# Reading a Nanobody Interface, One Edit at a Time

## The two chains

The target is precorrin-2 dehydrogenase from Deferribacterales, or possibly one domain of it. The binder is a nanobody.

Target sequence: MFPLLFKLSDKKLLFIGGGNVAKRKLLSILNQSSPEVTIISKELHPDIKKLLSSNKITWINSNFKEELLKEKYYFAFICTDDKELNRKAALILKKLGTPVNICDNKELSDFFMPAVISQDDITISVSTKGKSPAFAKQLKEVISKTLKGLK

Starting binder sequence: QVKLEESGGGLVQAGGSLRLSCAASERTFSNKAMAWFRQAPGAEREFVAVIGWNGGNTYYADSVKGRFTISRDNAKVTVYLQMNNLKREDTAVYFCAVGKYNVVTTTSSDYDYWGQGTQVTVSS

Predicted complex (target, then binder):
């Protein structure tokens, strides 16, 4: 795996699923960028719902179906509690040329989200290549405290 | 007070075409999904079509797929419904609708602002 920094502002991102996992990933992205986001889900986490006053975030209130894909997306995040739906959605999106991140299938995922630290003009990402999320989180905390100690 | 104003309704023979327009007085509606619903005499209001804020994410009721096309012009804050190959079953009052939130949905209760409607009558 090789780390890259992508400019996501004004890019079109897709989320399939609107629960806690989708919320966490969406908020992490929105802290660092201003993409256009479409979310396909039958239910939507209240914290995401509060963001719908902006045209940057669109909720398609439906279960996922292939015919709902009317736009080309830069990246897709697939995070429902239905493993079979997640797999089917991933294969459809990959065939359309959209890279996917799947919450329950590392082998089908084209990219991963690292732990991210952003201060001023610096971005630091920490990845244990999916082997130790707890250690990646611990490293993020140590590095964040160290940065606050620098002038 | 929000205003939605439909126009373009009228009497048309079966097989004919009409184009409906709905102009919004609130410029922020260009940031929202906009939809068309219709209500035939003695029937409940039913979904016709919806379009996302940027002109994408268009969806249609099965009864109108292939015959109707929804589009929008955000500079004019206007949504359109092109209706081709009209049938007698298409006779209804057509309403445009916009929600408070940017939601693409077929459910009428998700829409907060409604026009007064424009009559479409299809004769044989």
């Amino acid at each position: 795996m090789f780390p890259l920094l992508f400019k996501l502002s004004d890019k079109k991102l897709l989320f399939i699923g609107g629960g806690n996992v989708a919320k966490r990933k969406l908020l992490s992205i929105l802290n660092q960028s201003s993409p256009e986001v479409t979310i396909i889900s039958k239910e939507l986490h209240p914290d995401i719902k509060k963001l719908l006053s902006s045209n940057k975030i669109t909720w398609i209130n439906s279960n996922f179906k292939e015919e709902l894909l009317k736009e080309k997306y830069y990246f897709a995040f697939i995070c429902t509690d239905d493993k079979e739906l997640n797999r089917k959605a991933a294969l459809i999106l990959k065939k359309l040329g959209t890279p996917v991140n799947i919450c329950d299938n590392k082998e089908l995922s084209d990219f991963f989200m690292p732990a991210v630290i952003s201060q001023d003009d610096i971005t630091i990402s920490v990845s244990t290549k999916g082997k130790s999320p707890a250690f990646a989180k611990q490293l993020k905390e140590v590095i964040s405290k160290t940065l606050k100690g620098l002038k | 007070q929000v205003k939605l104003e439909e126009s373009g309704g009228g009497l048309v023979q079966a097989g004919g075409s009409l184009r409906l327009s709905c102009a919004a007085s609130e410029r922020t509606f260009s940031n929202k999904a906009m939809a068309w619903f219709r209500q035939a005499p003695g029937a409940e209001r039913e979904f016709v079509a919806v379009i996302g804020w940027n002109g994408g994410n268009t969806y249609y009721a099965d009864s109108v797929k292939g015959r109707f096309t929804i589009s929008r012009d955000n500079a004019k804050v206007t949504v359109y419904l092109q209706m081709n190959n009209l049938k007698r079953e298409d006779t209804a009052v057509y309403f445009c609708a916009v929600g408070k939130y940017n939601v693409v949905t077929t459910t009428s209760s998700d829409y907060d602002y409604w026009g007064q409607g424009t009559q479409v009558t299809v004769s044989s």

Numbering runs sequentially along each chain. All structures and outcomes here are computed, not measured, so experiments could tell a different story.

## The site

The binder faces a target strand running from Ile57 to Asn61, the loop Ser53 to Asn55, and a patch that includes Glu36, Leu68, Lys70 and Glu71. In the starting design, CDR3 pairs its backbone with the strand, while CDR2 covers Ile60, Leu68 and the acidic residues. CDR1 reaches the Ser53 to Asn55 loop.

Each round edits the running best, which is replaced only when a variant is predicted to do better. The starting design is the first running best.

## CDR3 along the strand, CDR2 beside it

Round 1. Problem: Could Val103 to Ile, in CDR3, strengthen the binder's predicted hold on the target?

Solution: No, it is predicted to reduce binding, and by a large margin. The running best stays. Val103 packs on the target's Trp59; with Ile there, the model finds no placement it trusts. The extra bulk may not fit against Trp59.

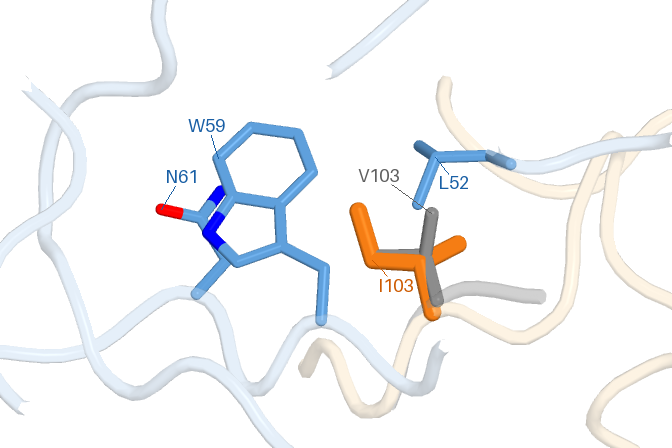
Close-up of Val103 to Ile, with the old side chain gray, the new one orange, and target residues Leu52, Trp59 and Asn61 blue. In every panel, a dashed line is a polar contact in that particular model; the text follows the consensus of the predictions, so the two can differ.

Round 2. Problem: What is the likely effect of Tyr59 to Asn in CDR2 together with Asn102 to Leu in CDR3?

Solution: Likely a large loss in predicted binding, so the running best stays. Tyr59 packs on the target's Ile60, Leu68 and Lys70. Asn102 hydrogen-bonds to Thr58 and to the backbone of Ile57, and its own backbone pairs with Leu52 and Trp59. The variant has no reliable pose. Leu cannot replace the side-chain hydrogen bonds of Asn, which may contribute, but the two edits cannot be separated.

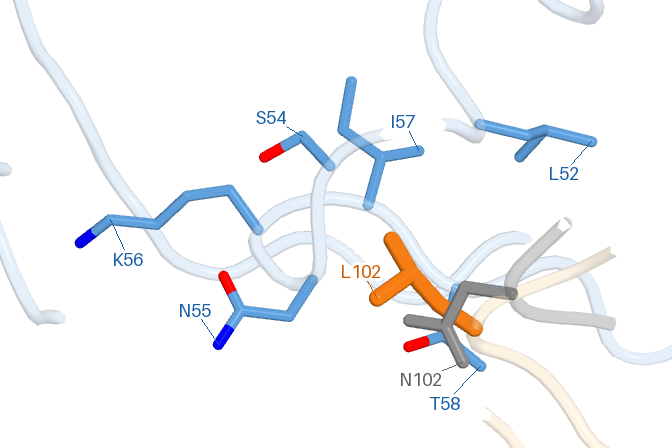
Close-up of Asn102 to Leu, laid onto the earlier design's pose, near target residues Leu52, Ile57 and Thr58.

Round 3. Problem: Would you be able to tell me whether Trp53 to Phe in CDR2, paired with Thr105 to Ile in CDR3, damages the interface?

Solution: Yes, predicted binding suffers badly, and the running best stays. Trp53 packs on the target's Glu36 and Asn55 and hydrogen-bonds to the backbone of Asn55, while Thr105 only grazes Asn61. No dependable pose emerges. Phe is smaller than Trp and has no hydrogen-bonding group, a possible reason, though Ile105 may share the blame.

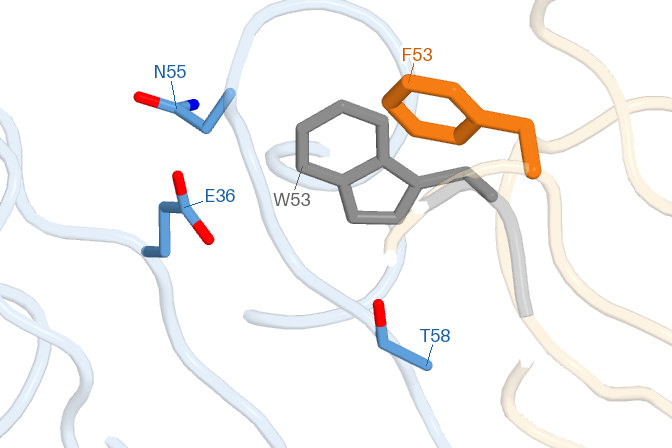
Close-up of Trp53 to Phe, with target residues Glu36, Asn55 and Thr58.

Round 4. Problem: I'd be very thankful if you could tell me whether the variant with Tyr101 to Phe and Asn102 to Gln, both in CDR3, loses or gains predicted affinity relative to the running best.

Solution: It is predicted to lose affinity, heavily, and the running best stays. Tyr101 packs on the target's Leu52, and Asn102 holds Thr58 and the strand backbone. The model cannot place the variant with confidence. Gln keeps the amide of Asn but is longer, which may spoil the fit; the pairing leaves this unproven.

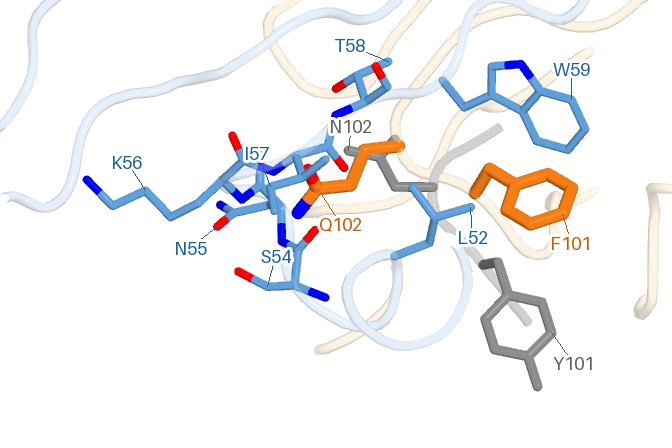
Close-up of Tyr101 to Phe and Asn102 to Gln, laid onto the earlier design's pose, near target residues Leu52, Thr58 and Trp59.

Round 5. Problem: Consider Trp53 to Phe with Asn57 to Asp, both in CDR2. Does the pair raise, lower or preserve predicted binding to the target?

Solution: It lowers predicted binding sharply, and the running best stays. Trp53 makes the contacts described in round 3, and Asn57 packs on the target's Ile60 and hydrogen-bonds to Glu71. The variant's pose is too uncertain to read. Asp brings a negative charge towards Glu71, a plausible cost, but Phe53 is an equally open suspect.

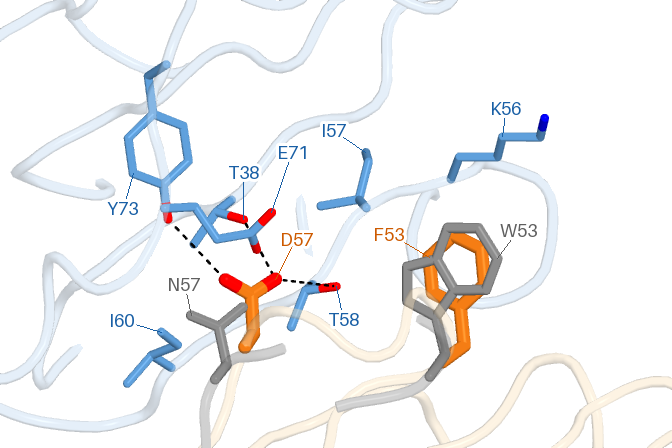
Close-up of Trp53 to Phe and Asn57 to Asp, with target residues Thr38, Thr58, Ile60 and Glu71.

## Around Glu71, Leu52 and Thr58

Round 6. Problem: Is the variant with Thr28 to Ile in CDR1 and Gly56 to His in CDR2 a weaker or stronger predicted partner for the target?

Solution: Stronger, it appears from the prediction, and both edits carry forward into a new running best. Residue 28 has no steady target contact before or after. Gly56 merely brushes the target's Glu71, whereas His56 packs on it, perhaps because it has a side chain to offer. Elsewhere, Trp53 now packs on the target's Lys56, Asn57 on Thr58, and the binder's Lys65 forms a salt bridge with the target's Glu67. In exchange, Asn31 loses its contacts with Asn55, and Trp53 its hydrogen bond there. The predicted gain belongs to the pair.

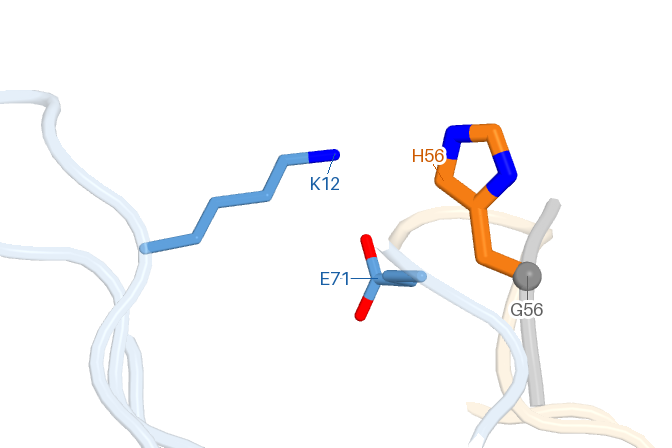
Close-up of Gly56 to His, with target residues Lys12 and Glu71.

Round 7. Problem: Could Tyr101 to Lys, with Thr105 to Val, both in CDR3, improve the binder's predicted grip?

Solution: No, the pair is predicted to reduce binding, and greatly; the running best stays. Tyr101 packs on the target's Leu52, and Thr105 makes only slight contact with Asn61. The model gives no trustworthy pose. Lys101 would put a positive charge near the target's Lys49, which may be unfavorable, though Val105 changes too.

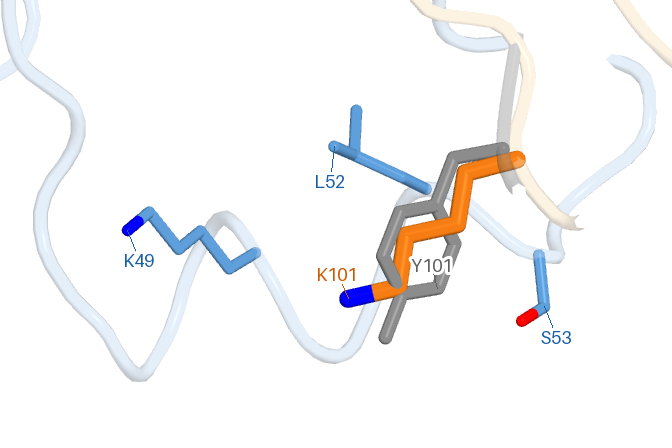
Close-up of Tyr101 to Lys, with target residues Lys49, Leu52 and Ser53.

Round 8. Problem: What is the likely effect of Asn102 to Pro in CDR3?

Solution: Likely a severe loss in predicted binding, and the running best stays. Asn102 hydrogen-bonds to the target's Thr58 and to the backbone of Ile57, and pairs backbone to backbone with Trp59. No usable pose remains. Pro has neither the amide side chain nor a backbone N–H, so it probably cannot support this network. Here the edit stands alone, so the predicted loss is its own.

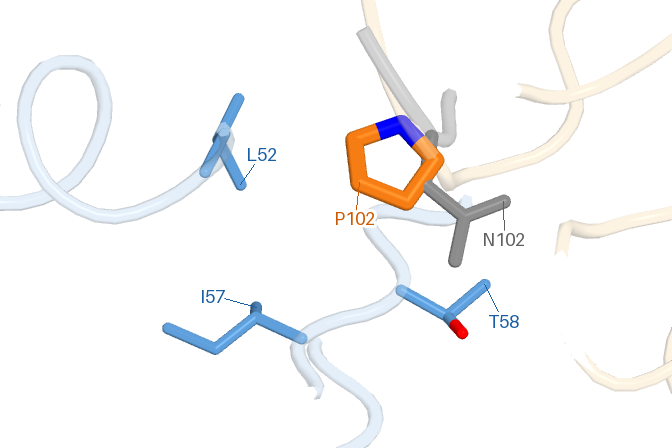
Close-up of Asn102 to Pro, laid onto the earlier design's pose, near target residues Leu52, Ile57 and Thr58.

Round 9. Problem: Would you be able to tell me whether Asn57 to Gln, in CDR2, damages the interface between this binder and the target?

Solution: Yes, predicted binding suffers, and strongly; the running best stays. Asn57 packs on the target's Thr58 and Ile60 and hydrogen-bonds to Glu71. With Gln, the model no longer settles on a pose. The chemistry is the same but the side chain is longer, so size is the likely trouble.

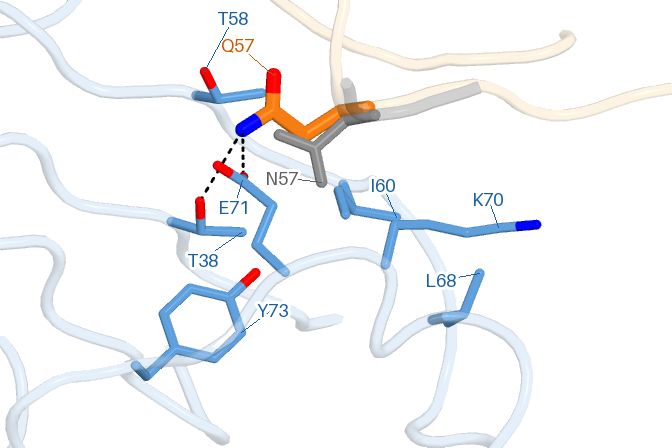
Close-up of Asn57 to Gln, with target residues Thr58, Ile60 and Glu71.

## Leu68 and Leu52

Round 10. Problem: I'd be grateful to know whether the variant with Tyr59 to His in CDR2 and Tyr101 to Ile in CDR3 loses or gains predicted affinity relative to the running best.

Solution: It is predicted to lose affinity, plainly, so the running best stays. Tyr59 packs on the target's Leu68; His59 has no steady contact. Ile101 still packs on Leu52, as Tyr101 does. New CDR1 contacts to Ser53 and Asn55 appear, but the Lys65 to Glu67 salt bridge disappears, along with the packing of Trp53 on Lys56 and Asn57 on Thr58. The smaller His ring may reach Leu68 less well, though the predicted loss belongs to the pair.

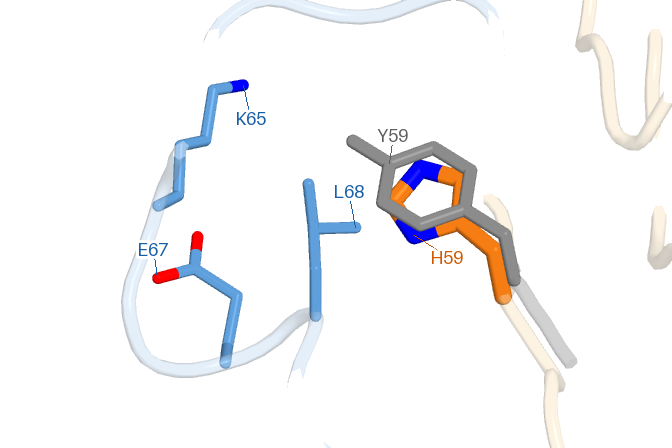
Close-up of Tyr59 to His, with target residues Lys65, Glu67 and Leu68.

Round 11. Problem: Consider Tyr101 to Gln in CDR3. Does it raise, lower or preserve predicted binding to the target?

Solution: It raises predicted binding, and Gln101 carries forward into a new running best. Tyr101 packs on the target's Leu52; Gln101 keeps that packing and adds a side-chain hydrogen bond to the backbone of Lys49. A flexible, polar, uncharged side chain plausibly serves both. Asn31 also gains contacts with Ser53 and Asn55, and Trp53 shifts from Lys56 to Asn55, while Asn57 gives up its hydrogen bond to Glu71. This edit is alone, so the predicted gain is its own.

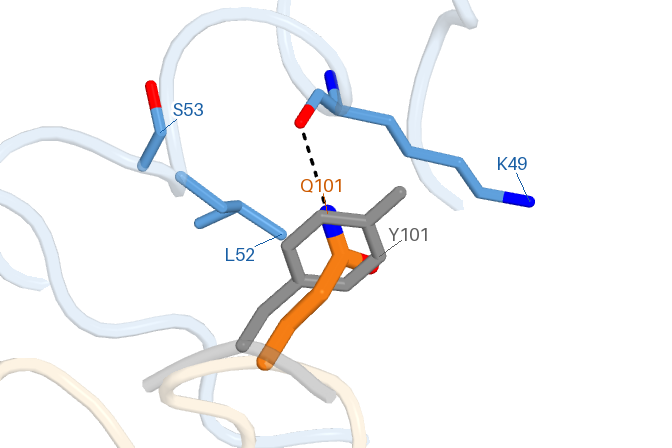
Close-up of Tyr101 to Gln, with target residues Lys49, Leu52 and Ser53.

## From Thr58 to Glu71, with CDR1

Round 12. Problem: Is the variant with Asn57 to Gln in CDR2 and Asn102 to Ala in CDR3 a weaker or stronger predicted partner for the target?

Solution: Much weaker, it appears from the prediction, and the running best stays. Asn57 packs on the target's Thr58 and Ile60, and Asn102 holds Thr58 and the strand backbone. The model offers no firm pose. Ala lacks the polar group that Asn102 uses, a likely handicap, but Gln57 is in play as well.

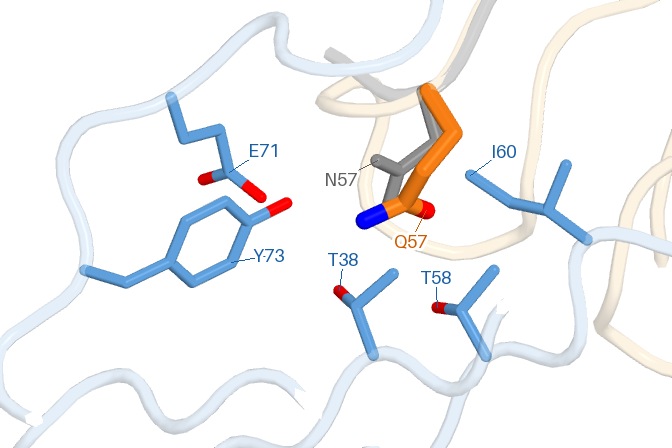
Close-up of Asn57 to Gln, laid onto the earlier design's pose, near target residues Thr38, Thr58 and Ile60.

Round 13. Problem: Could Asn57 to Ser in CDR2, with Thr105 to Arg in CDR3, boost the binder's predicted attachment to the target?

Solution: No, the pair is predicted to reduce binding by a wide margin, and the running best stays. Asn57 packs on the target's Thr58 and Ile60; Thr105 is only marginally in touch with Asn61. The variant cannot be placed reliably. Ser is smaller and may fill the space poorly, but bulky, charged Arg105 could equally be at fault.

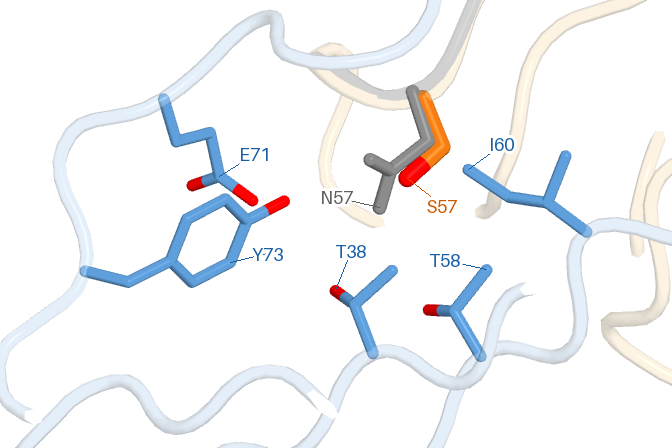
Close-up of Asn57 to Ser, laid onto the earlier design's pose, near target residues Thr38, Thr58 and Ile60.

Round 14. Problem: What is the likely effect of Trp53 to Arg with His56 to Arg, both in CDR2?

Solution: Likely a plain loss in predicted binding, and the running best stays. Trp53 packs on the target's Asn55; Arg53 instead hydrogen-bonds to its backbone. His56 packs on Glu71; Arg56 does too, and adds salt bridges with Glu36 and Glu71, but sits near the like-charged Lys12. Asn31 loses its hydrogen bond to Ser53. The repulsion from Lys12 may offset part of what the salt bridges offer, though the contacts do not settle the matter.

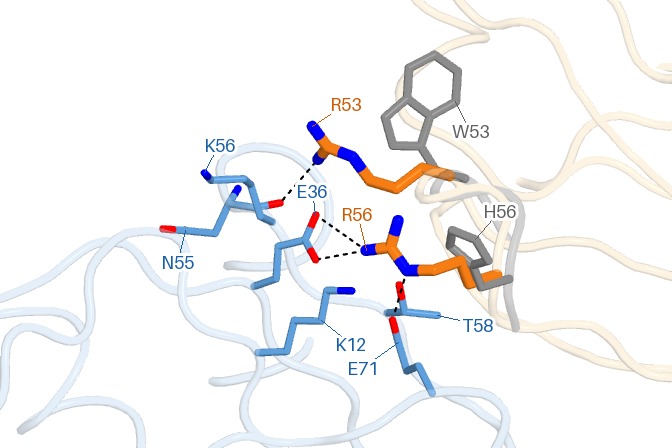
Close-up of Trp53 to Arg and His56 to Arg, with target residues Lys12, Glu36, Asn55 and Glu71.

Round 15. Problem: Would you be able to tell me whether Lys32 to Arg in CDR1, with Asn57 to Asp in CDR2, damages the interface?

Solution: No, predicted binding benefits, and both edits carry forward into a new running best. Residue 32 has no steady target contact before or after. Asn57 packs on the target's Thr58 and Ile60; Asp57 keeps both, and adds packing and a hydrogen bond to Thr38, despite lying near the like-charged Glu71. Asp is close to Asn in size, which may be why the packing survives. Asn31 gains hydrogen bonds to the backbone of Leu52 and Asn55, while it and Trp53 stop packing on Asn55. The pair shares the credit.

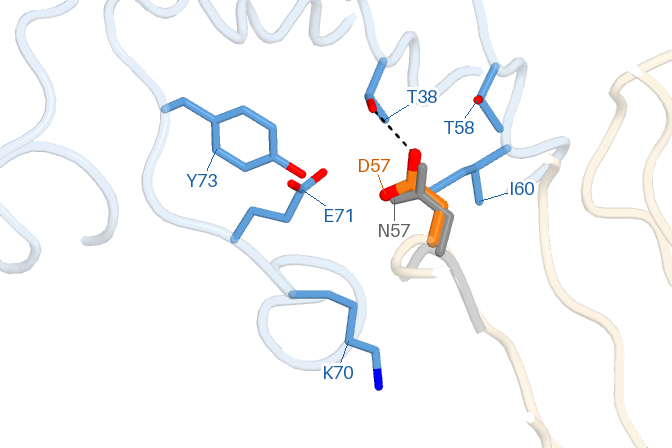
Close-up of Asn57 to Asp, with target residues Thr38, Thr58, Ile60 and Glu71.

## The whole interface

The last running best is the overall best. It carries Thr28 to Ile, Lys32 to Arg, Gly56 to His, Asn57 to Asp and Tyr101 to Gln, and is predicted to bind far better than the starting design, with a confidently modelled interface.

Final binder sequence: QVKLEESGGGLVQAGGSLRLSCAASERIFSNRAMAWFRQAPGAEREFVAVIGWNGHDTYYADSVKGRFTISRDNAKVTVYLQMNNLKREDTAVYFCAVGKQNVVTTTSSDYDYWGQGTQVTVSS

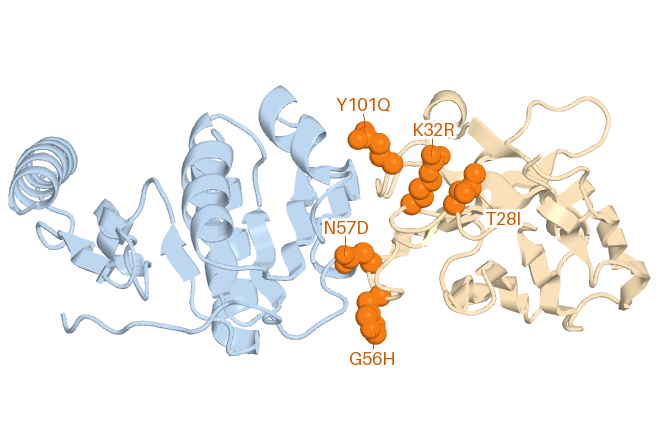
The whole final complex, with the target pale blue, the binder pale orange, and the side chains that differ from the start shown as orange spheres.

## What this target wants from a binder

The predictions favor a CDR3 that keeps its backbone paired with the target strand. Position 102 wants Asn: Pro alone is predicted to fail, and Leu, Gln and Ala fail in company. Position 103 favors Val over the bulkier Ile. Position 101 favors Gln, which packs on Leu52 and hydrogen-bonds to the backbone of Lys49; Phe, Lys and Ile all sit in losing pairs.

In CDR2, position 57 needs a compact polar side chain that fits against Thr58 and Ile60. Gln looks too long, and Ser loses in company. Asp is conditional: it loses beside Phe53 and gains beside Arg32, in different backgrounds. Position 56 appears to suit His against Glu71, while Arg there loses alongside Arg53. Position 59 favors Tyr over Asn or His for covering Leu68, although neither replacement is tested alone.

Trp53 is best left in place, with some doubt: Phe and Arg lose only in company, and the final model shows no steady contact for Trp53 itself. In CDR1, Asn31 is worth keeping for its hydrogen bonds to the Leu52 to Asn55 stretch. The edits at positions 28 and 32 make no steady contact, so their share in the predicted gains stays unknown. Ile, Val and Arg at position 105 appear only in losing pairs, which gives no reason to move away from Thr.

Above all, the predictions advise against breaking the polar network at Asn102 or lengthening residue 57. More tentatively, since those edits came in pairs, they also caution against adding positive charge near Lys12 or Lys49.